Variants of a minibinder against a Streptomyces NodB homology domain-containing protein

The target was a NodB homology domain-containing protein from Streptomyces.

Target sequence: MALTFHGQGDPALARALLTTAEQHGARLTVLAVGTWLDEYPDLARRVLDGGHDLGNHTQRHIGINTLAEADARREITDCAERLARLTGSIGTWFRPSRAPAASPLVTRLARAAGYPHVLSYDVDSLDYTRPGAAAVTRRVLAGVRNGSVVSLHFGYPDTVAALPDVLTELGRRGLRAVTTTELLS

Starting binder sequence: SKEFEKLYEEYSKILEEYEKKAKEILRKARELGIIDEKGTRKFLDELFILERELEKNIKKIKDKELKEKYISLADRAFDVIGEMTKLFPEFE

Backbone model:
């Protein structure tokens, strides 16, 4: 199964999540917001150094399905430019901002930018609603199955607090948190 | 207890009304491009209040079967919260 995170927010919370995952032998997927990479460029290498996936979550994290074609293209390509400049690769995965799925237009634009597959998810943690760590843990564990893709977010203390229990219980169930590339390859 | 069972019935009715309201809000947004932002933000506050009350009661309930019923309500409330928050950029 894959734990996927929108890369945003306080870098200390991001590093805590990466470290926790590594301590449990887990590998994550980080879908970085381009402006976050502008602000904290060292995090791109930190993610890769831990053996995690690094991908594209638009430049500004605005509702990409609502944008005109040229603006939507720039959201994808500007973030891809940051990834390429910081790491030498645009990554494999793109996920649209503020929607569970890309519109037909955004799907076409992502493919043209070098992302043949738009990454969705089947479990939404809703950690960004700040419900408390127990609620985040319960929602993730209730929804997860073999082959699941979970949506989570960097930048939320509840997520940091929830991750150890999530990883421990996944291990008890015989489920490994792997990169999305490993899961879907 | 019987107190939590009676309260469950009240929460279940409230949540059903909220699910209906959410479906109408989403229908208008999808089909008509209309979002009453102020009204929807107020509704989201009511949803957060409901969900937090459910979480408080979950912590107090010892009966396993009743606890699972409350958890199911809390998860349904979260689903509605998720749909409403996606209408506004500041939540994600």

All structures were computer models, and the effects on binding were predicted from them rather than measured.

The first variant changed binder arginine 52, in helix 2, to aspartate. The arginine had formed a hydrogen bond to the backbone of Arg130 in a target loop. The variant ranked lower than the starting design, which remained the running best. Asp52 made no consistent contact with the target, probably because aspartate is much shorter and lacks arginine's hydrogen bond donors.

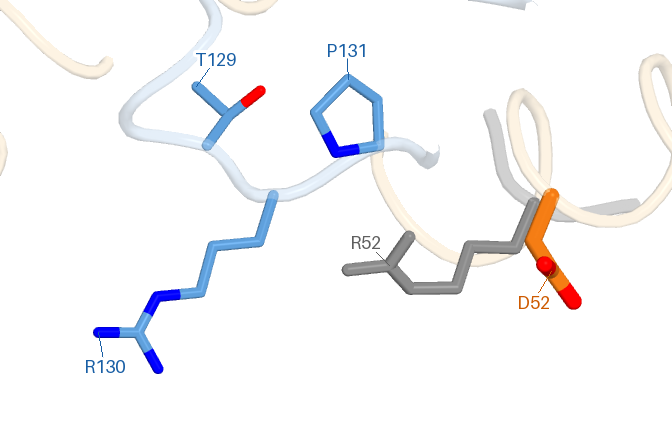
Binder arginine 52 to aspartate, with the old side chain in gray, the new one in orange, and target Thr129, Arg130 and Pro131 in blue. Throughout, dashed lines are the polar contacts of just the one model drawn; the text counts only contacts that most of the models share.

Glutamate 92, at the end of the binder's C-terminal loop, was changed to serine. It had rested against target His61, Arg98, Tyr128 and His153, with hydrogen bonds to His153 and, through its backbone, to Arg98. Predicted binding was reduced. No reliable bound arrangement emerged for Ser92, but serine may have been too small to span the surface that glutamate covered.

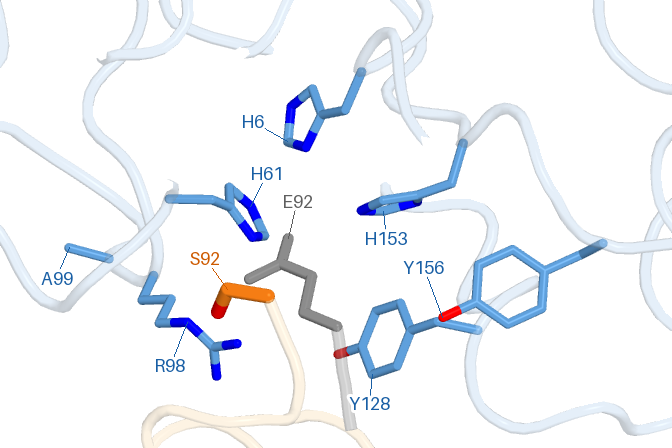
Binder glutamate 92 to serine, among target residues including His61, Arg98, Tyr128 and His153.

In binder helix 3, aspartate 75 was changed to tryptophan. The aspartate had only grazed Arg138 and Arg139 on a target helix. This variant underperformed the running best in silico. The placement of Trp75 was uncertain, although a bulky neutral ring plausibly suited the two positive charges less well than a small acid did.

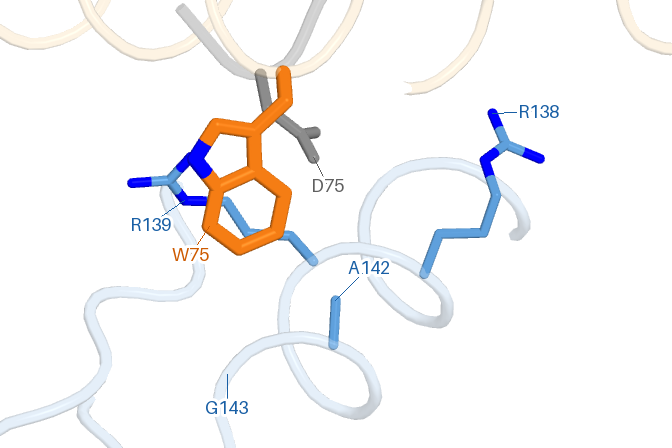
Binder aspartate 75 to tryptophan, beside target Arg138, Arg139, Ala142 and Gly143.

Another swap in binder helix 3 took isoleucine 71, which had leaned against target Arg138, to proline. Predicted affinity was far lower, and no contacts could be assigned to Pro71 with confidence. Proline lacks the backbone amide hydrogen that helical bonding requires, so distortion of the helix was a likely cause.

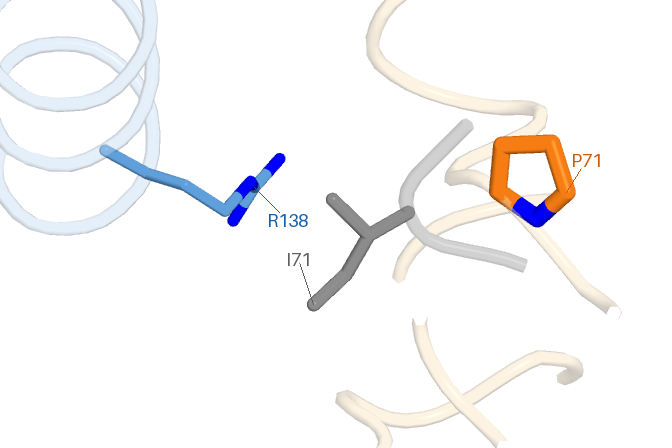
Binder isoleucine 71 to proline near target Arg138, with the variant laid onto the earlier design's pose.

Binder arginine 52, the hydrogen bond partner of the target's Arg130 backbone, was next changed to proline. The swap was predicted to destabilize the complex. Modelling did not settle how Pro52 sat against the target. As with aspartate, losing the long donor side chain could account for the result, and proline may also have strained helix 2.

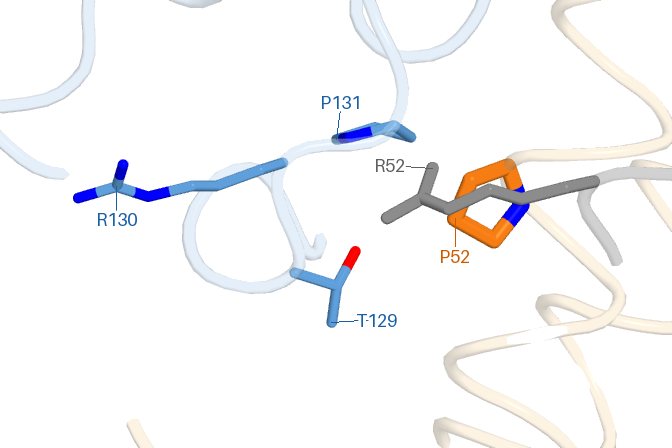
Binder arginine 52 to proline, facing target Thr129, Arg130 and Pro131.

Isoleucine 58, in binder helix 2, was changed to leucine. It had made only marginal contact with target Arg138. Predicted binding was essentially unchanged, and the swap was not carried forward. Leu58 brushed the same arginine just as lightly, suggesting that this peripheral site made little distinction between two similar hydrophobic residues.

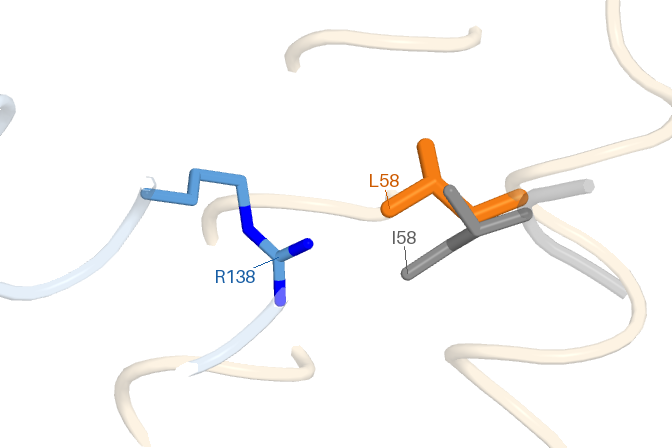
Binder isoleucine 58 to leucine, shown with target Arg138.

Binder aspartate 79, which formed a salt bridge from helix 3 to target Arg139, was changed to glutamate. The variant ranked lower than the running best, still the starting design. The bound position of Glu79 could not be established. Because the charge was preserved, the extra methylene group may have put the carboxylate at a less suitable distance or angle for the arginine.

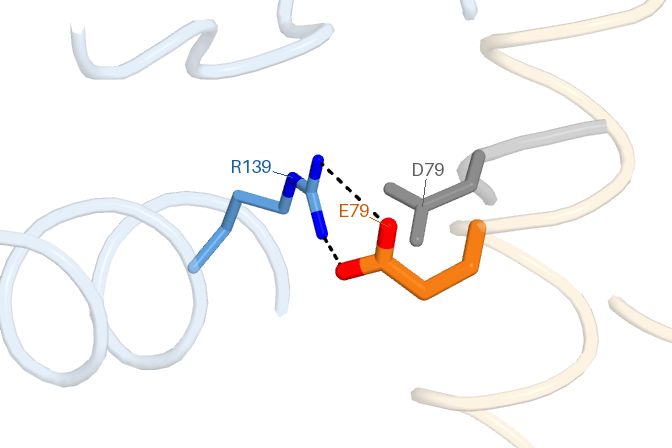
Binder aspartate 79 to glutamate, opposite target Arg139.

The neighbouring binder residue, phenylalanine 78, was changed to leucine. Its ring had lain against target Leu126, Pro131 and Ala135. This variant outperformed the starting design in silico by a large margin and became the running best. Leu78 contacted target Pro131 and Arg139. A smaller, more flexible hydrophobic side chain may have fitted better where the target's loop met its helix, although the contacts alone did not explain the size of the gain.

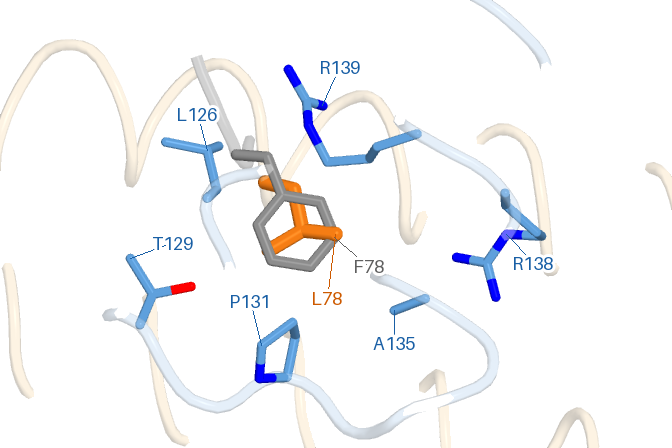
Binder phenylalanine 78 to leucine, among target residues including Leu126, Pro131, Ala135 and Arg139.

With Leu78 in place, phenylalanine 91 in the binder's terminal loop was changed to histidine. The phenylalanine had been in contact with target Tyr128. Predicted binding was improved, and this variant became the running best. His91 stayed against Tyr128, while its backbone formed hydrogen bonds to target His6 and His153. Binder Glu92 gained backbone hydrogen bonds to target His57 and the Arg98 main chain, as well as contact with Ala99, but no longer rested on Tyr128 or His153. Binder Pro89 lost its hydrogen bond to Arg98. The smaller, polar ring probably allowed the whole tail to settle differently in this histidine-rich region.

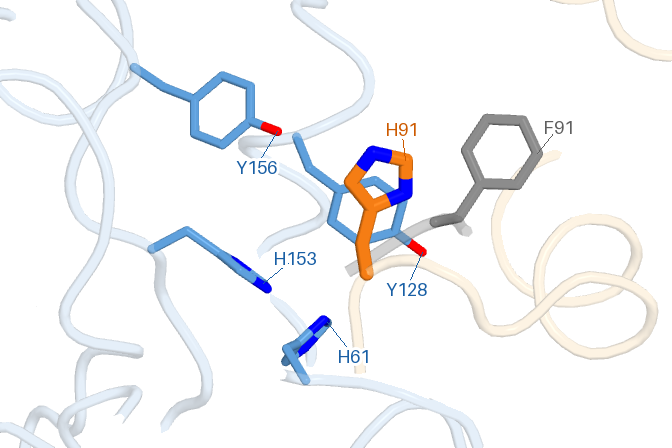
Binder phenylalanine 91 to histidine near target His61, Tyr128, His153 and Tyr156, with the old binder laid onto the new pose.

Glutamate 55, in binder helix 2, was changed to methionine. It had formed a salt bridge with target Arg138. Predicted affinity was lower than for the running best. Met55 only skimmed target Pro131, so a neutral side chain of similar length apparently offered little in exchange for the charge pair.

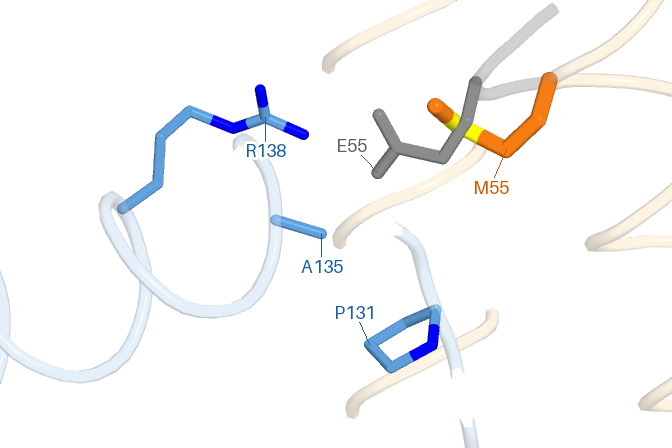
Binder glutamate 55 to methionine, beside target Pro131, Ala135 and Arg138.

Binder glutamate 92 was then changed to isoleucine. In the running best, its backbone formed hydrogen bonds with target His57, His61 and Arg98. It also lay against Arg98, Ala99, Pro100 and Tyr121, made a hydrogen bond to Tyr121, and sat near the like-charged Asp124. The variant ranked lower. Ile92 kept the His61 and Arg98 bonds but nestled against only Arg98 and Ala99. Binder Thr85 also lost its packing against target Tyr128, and binder His91 its bond to target His6. Glutamate's reach and polar tip seemed to outweigh any repulsion from Asp124.

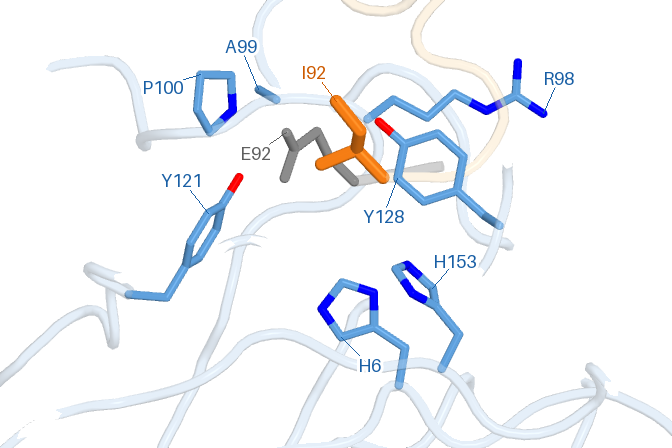
Binder glutamate 92 to isoleucine, among target residues including Arg98, Ala99, Pro100 and Tyr121.

The next swap took binder glutamate 55, the salt bridge partner of target Arg138, to phenylalanine. Predicted binding was greatly reduced. Phe55 made only glancing contact with target Pro131 and Gly132. The charge pair was lost, as with methionine, and the difficulty of accommodating a rigid ring may explain the larger penalty.

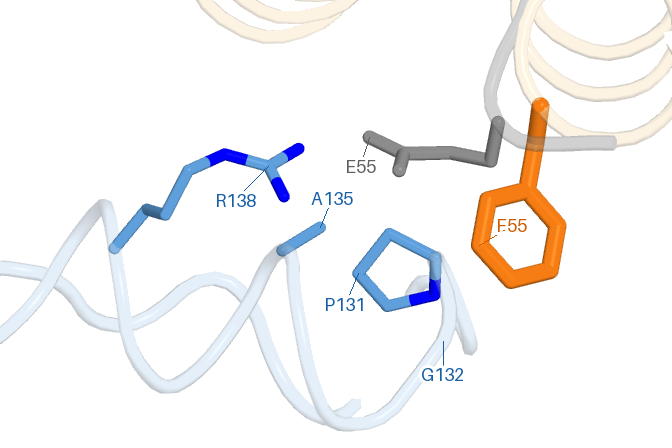
Binder glutamate 55 to phenylalanine, shown with target Pro131, Gly132, Ala135 and Arg138.

Phenylalanine 48, in binder helix 2, was changed to isoleucine. It had rested on target Thr129. The swap was predicted to stabilize the complex, and it joined Leu78 and His91 in the running best. Ile48 kept the Thr129 contact. Elsewhere, binder His91 gained a hydrogen bond to target Tyr128, and binder Arg52 came close to the like-charged target Arg130. The more compact side chain may have permitted a small adjustment of the binder that was favorable overall.

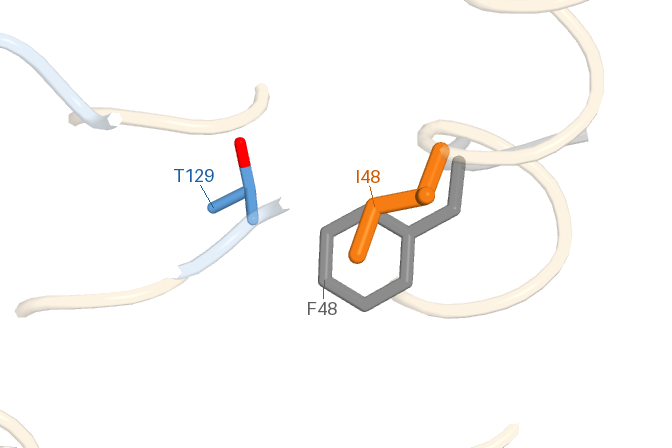
Binder phenylalanine 48 to isoleucine, next to target Thr129.

On this background, binder leucine 78 was changed back to phenylalanine. The leucine had by then been lying against target Leu126 and Pro131. The variant underperformed in silico, and Leu78 was retained. Phe78 touched both residues as well as Ala135 and Arg139, but binder Glu51 lost contact with target Pro131, and binder Ile81 with target Thr129. Binder Arg52 also moved away from the charge of target Arg130. The larger ring may therefore have made its own contacts at the cost of holding its neighbours off the target.

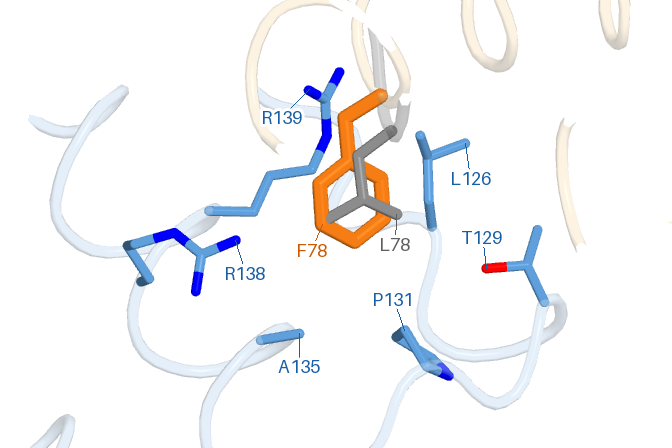
Binder leucine 78 to phenylalanine, among target residues including Leu126, Thr129, Pro131, Ala135 and Arg139.

Binder isoleucine 71, still in contact with target Arg138, was changed to alanine. The variant ranked about level with the running best and was not carried forward. Ala71 continued to touch Arg138, and binder Leu78 gained contact with target Arg139. Binder Glu90 lost contact with target Arg98, and binder His91 its hydrogen bond to target Tyr128. Tolerance of a small, helix-favoring residue suggested that proline had harmed the backbone and that isoleucine's bulk mattered little.

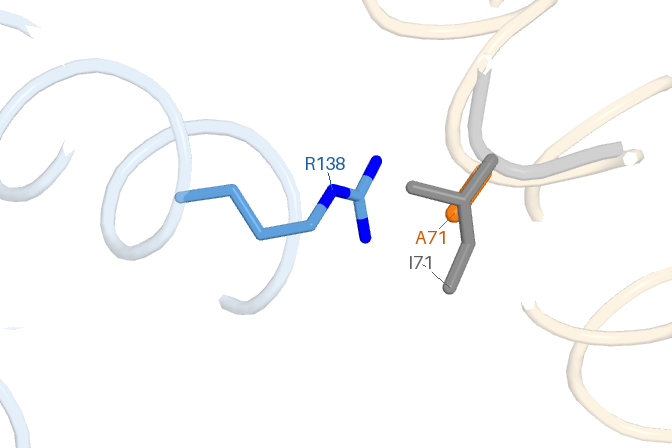
Binder isoleucine 71 to alanine, beside target Arg138.

Glutamate 51, which lay in binder helix 2 against target Pro131, was changed to lysine. Predicted affinity was much lower. Lys51 scarcely reached Pro131, binder Arg52 lost its hydrogen bonds to the backbone of target Thr129 and Arg130, and binder Glu55 lost contact with target Ala135. Reversing the charge near binder Arg52 and target Arg130 plausibly created repulsion that loosened this stretch of helix from the target.

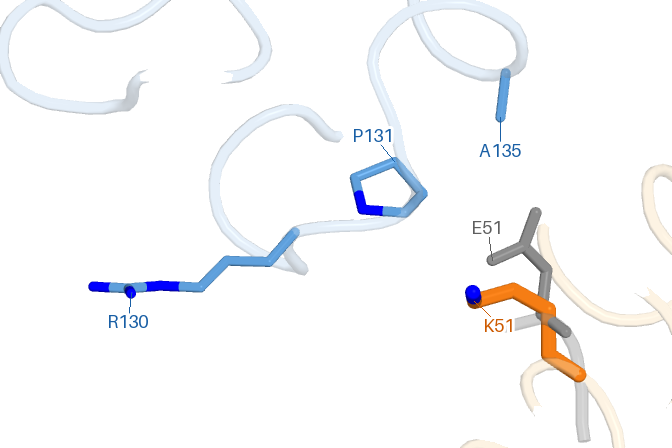
Binder glutamate 51 to lysine, facing target Arg130, Pro131 and Ala135.

Binder glutamate 55 was also changed to tryptophan. In the running best, it touched target Ala135 and maintained its salt bridge to Arg138. The variant ranked far lower and was set aside. Trp55 could not be placed reliably, but the result agreed with the other swaps at this position: removing the acid appeared costly, and substituting a large aromatic ring more so.

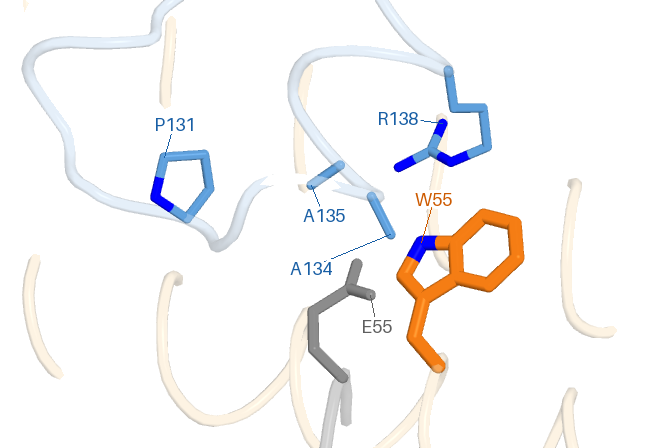
Binder glutamate 55 to tryptophan, shown with target Pro131, Ala134, Ala135 and Arg138.

The best design overall carried three swaps: phenylalanine 48 to isoleucine, phenylalanine 78 to leucine and phenylalanine 91 to histidine. It ranked far higher than the starting design, and its interface was predicted with confidence.

Final binder sequence: SKEFEKLYEEYSKILEEYEKKAKEILRKARELGIIDEKGTRKFLDELIILERELEKNIKKIKDKELKEKYISLADRALDVIGEMTKLFPEHE

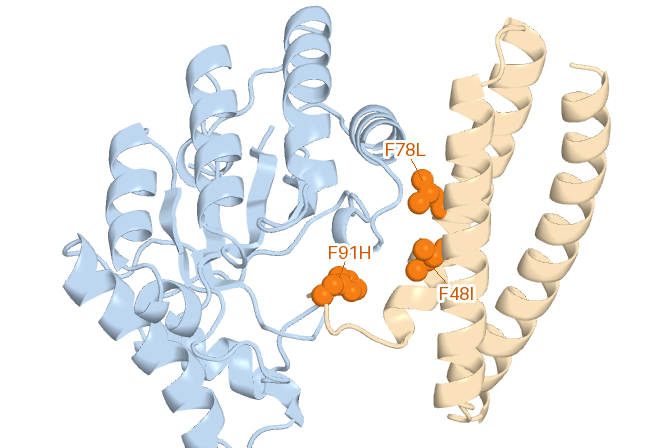
The whole final complex, with the target in pale blue, the binder in pale orange, and the side chains that differ from the start as orange spheres.

Taken together, the predictions favored acidic binder residues facing the target's arginine-bearing helix, with Glu55 and Asp75 paired to Arg138 and Asp79 to Arg139. Along the target segment from Leu126 to Pro131, they favored the aliphatic Ile48 and Leu78 over phenylalanine, with binder Glu51 against Pro131 and binder Arg52 bonded to the target backbone. Binder Ile81 and Thr85 also contacted this segment but were not varied. In the binder's tail, the preference was for polar residues: His91 at target Tyr128, and Glu92 reaching target Tyr121 while its backbone bonded to the surrounding loops.

The predictions disfavored hydrophobic replacements at binder position 55, especially aromatic ones, as well as lysine at 51, aspartate at 52, tryptophan at 75, the longer acid at 79, serine or isoleucine at 92, and proline at either helical site tested. Leucine at 58 and alanine at 71 were tolerated without predicted benefit. Matched charges, moderately sized hydrophobic side chains and a hydrogen-bonding tail were thus expected to serve a binder better than added bulk.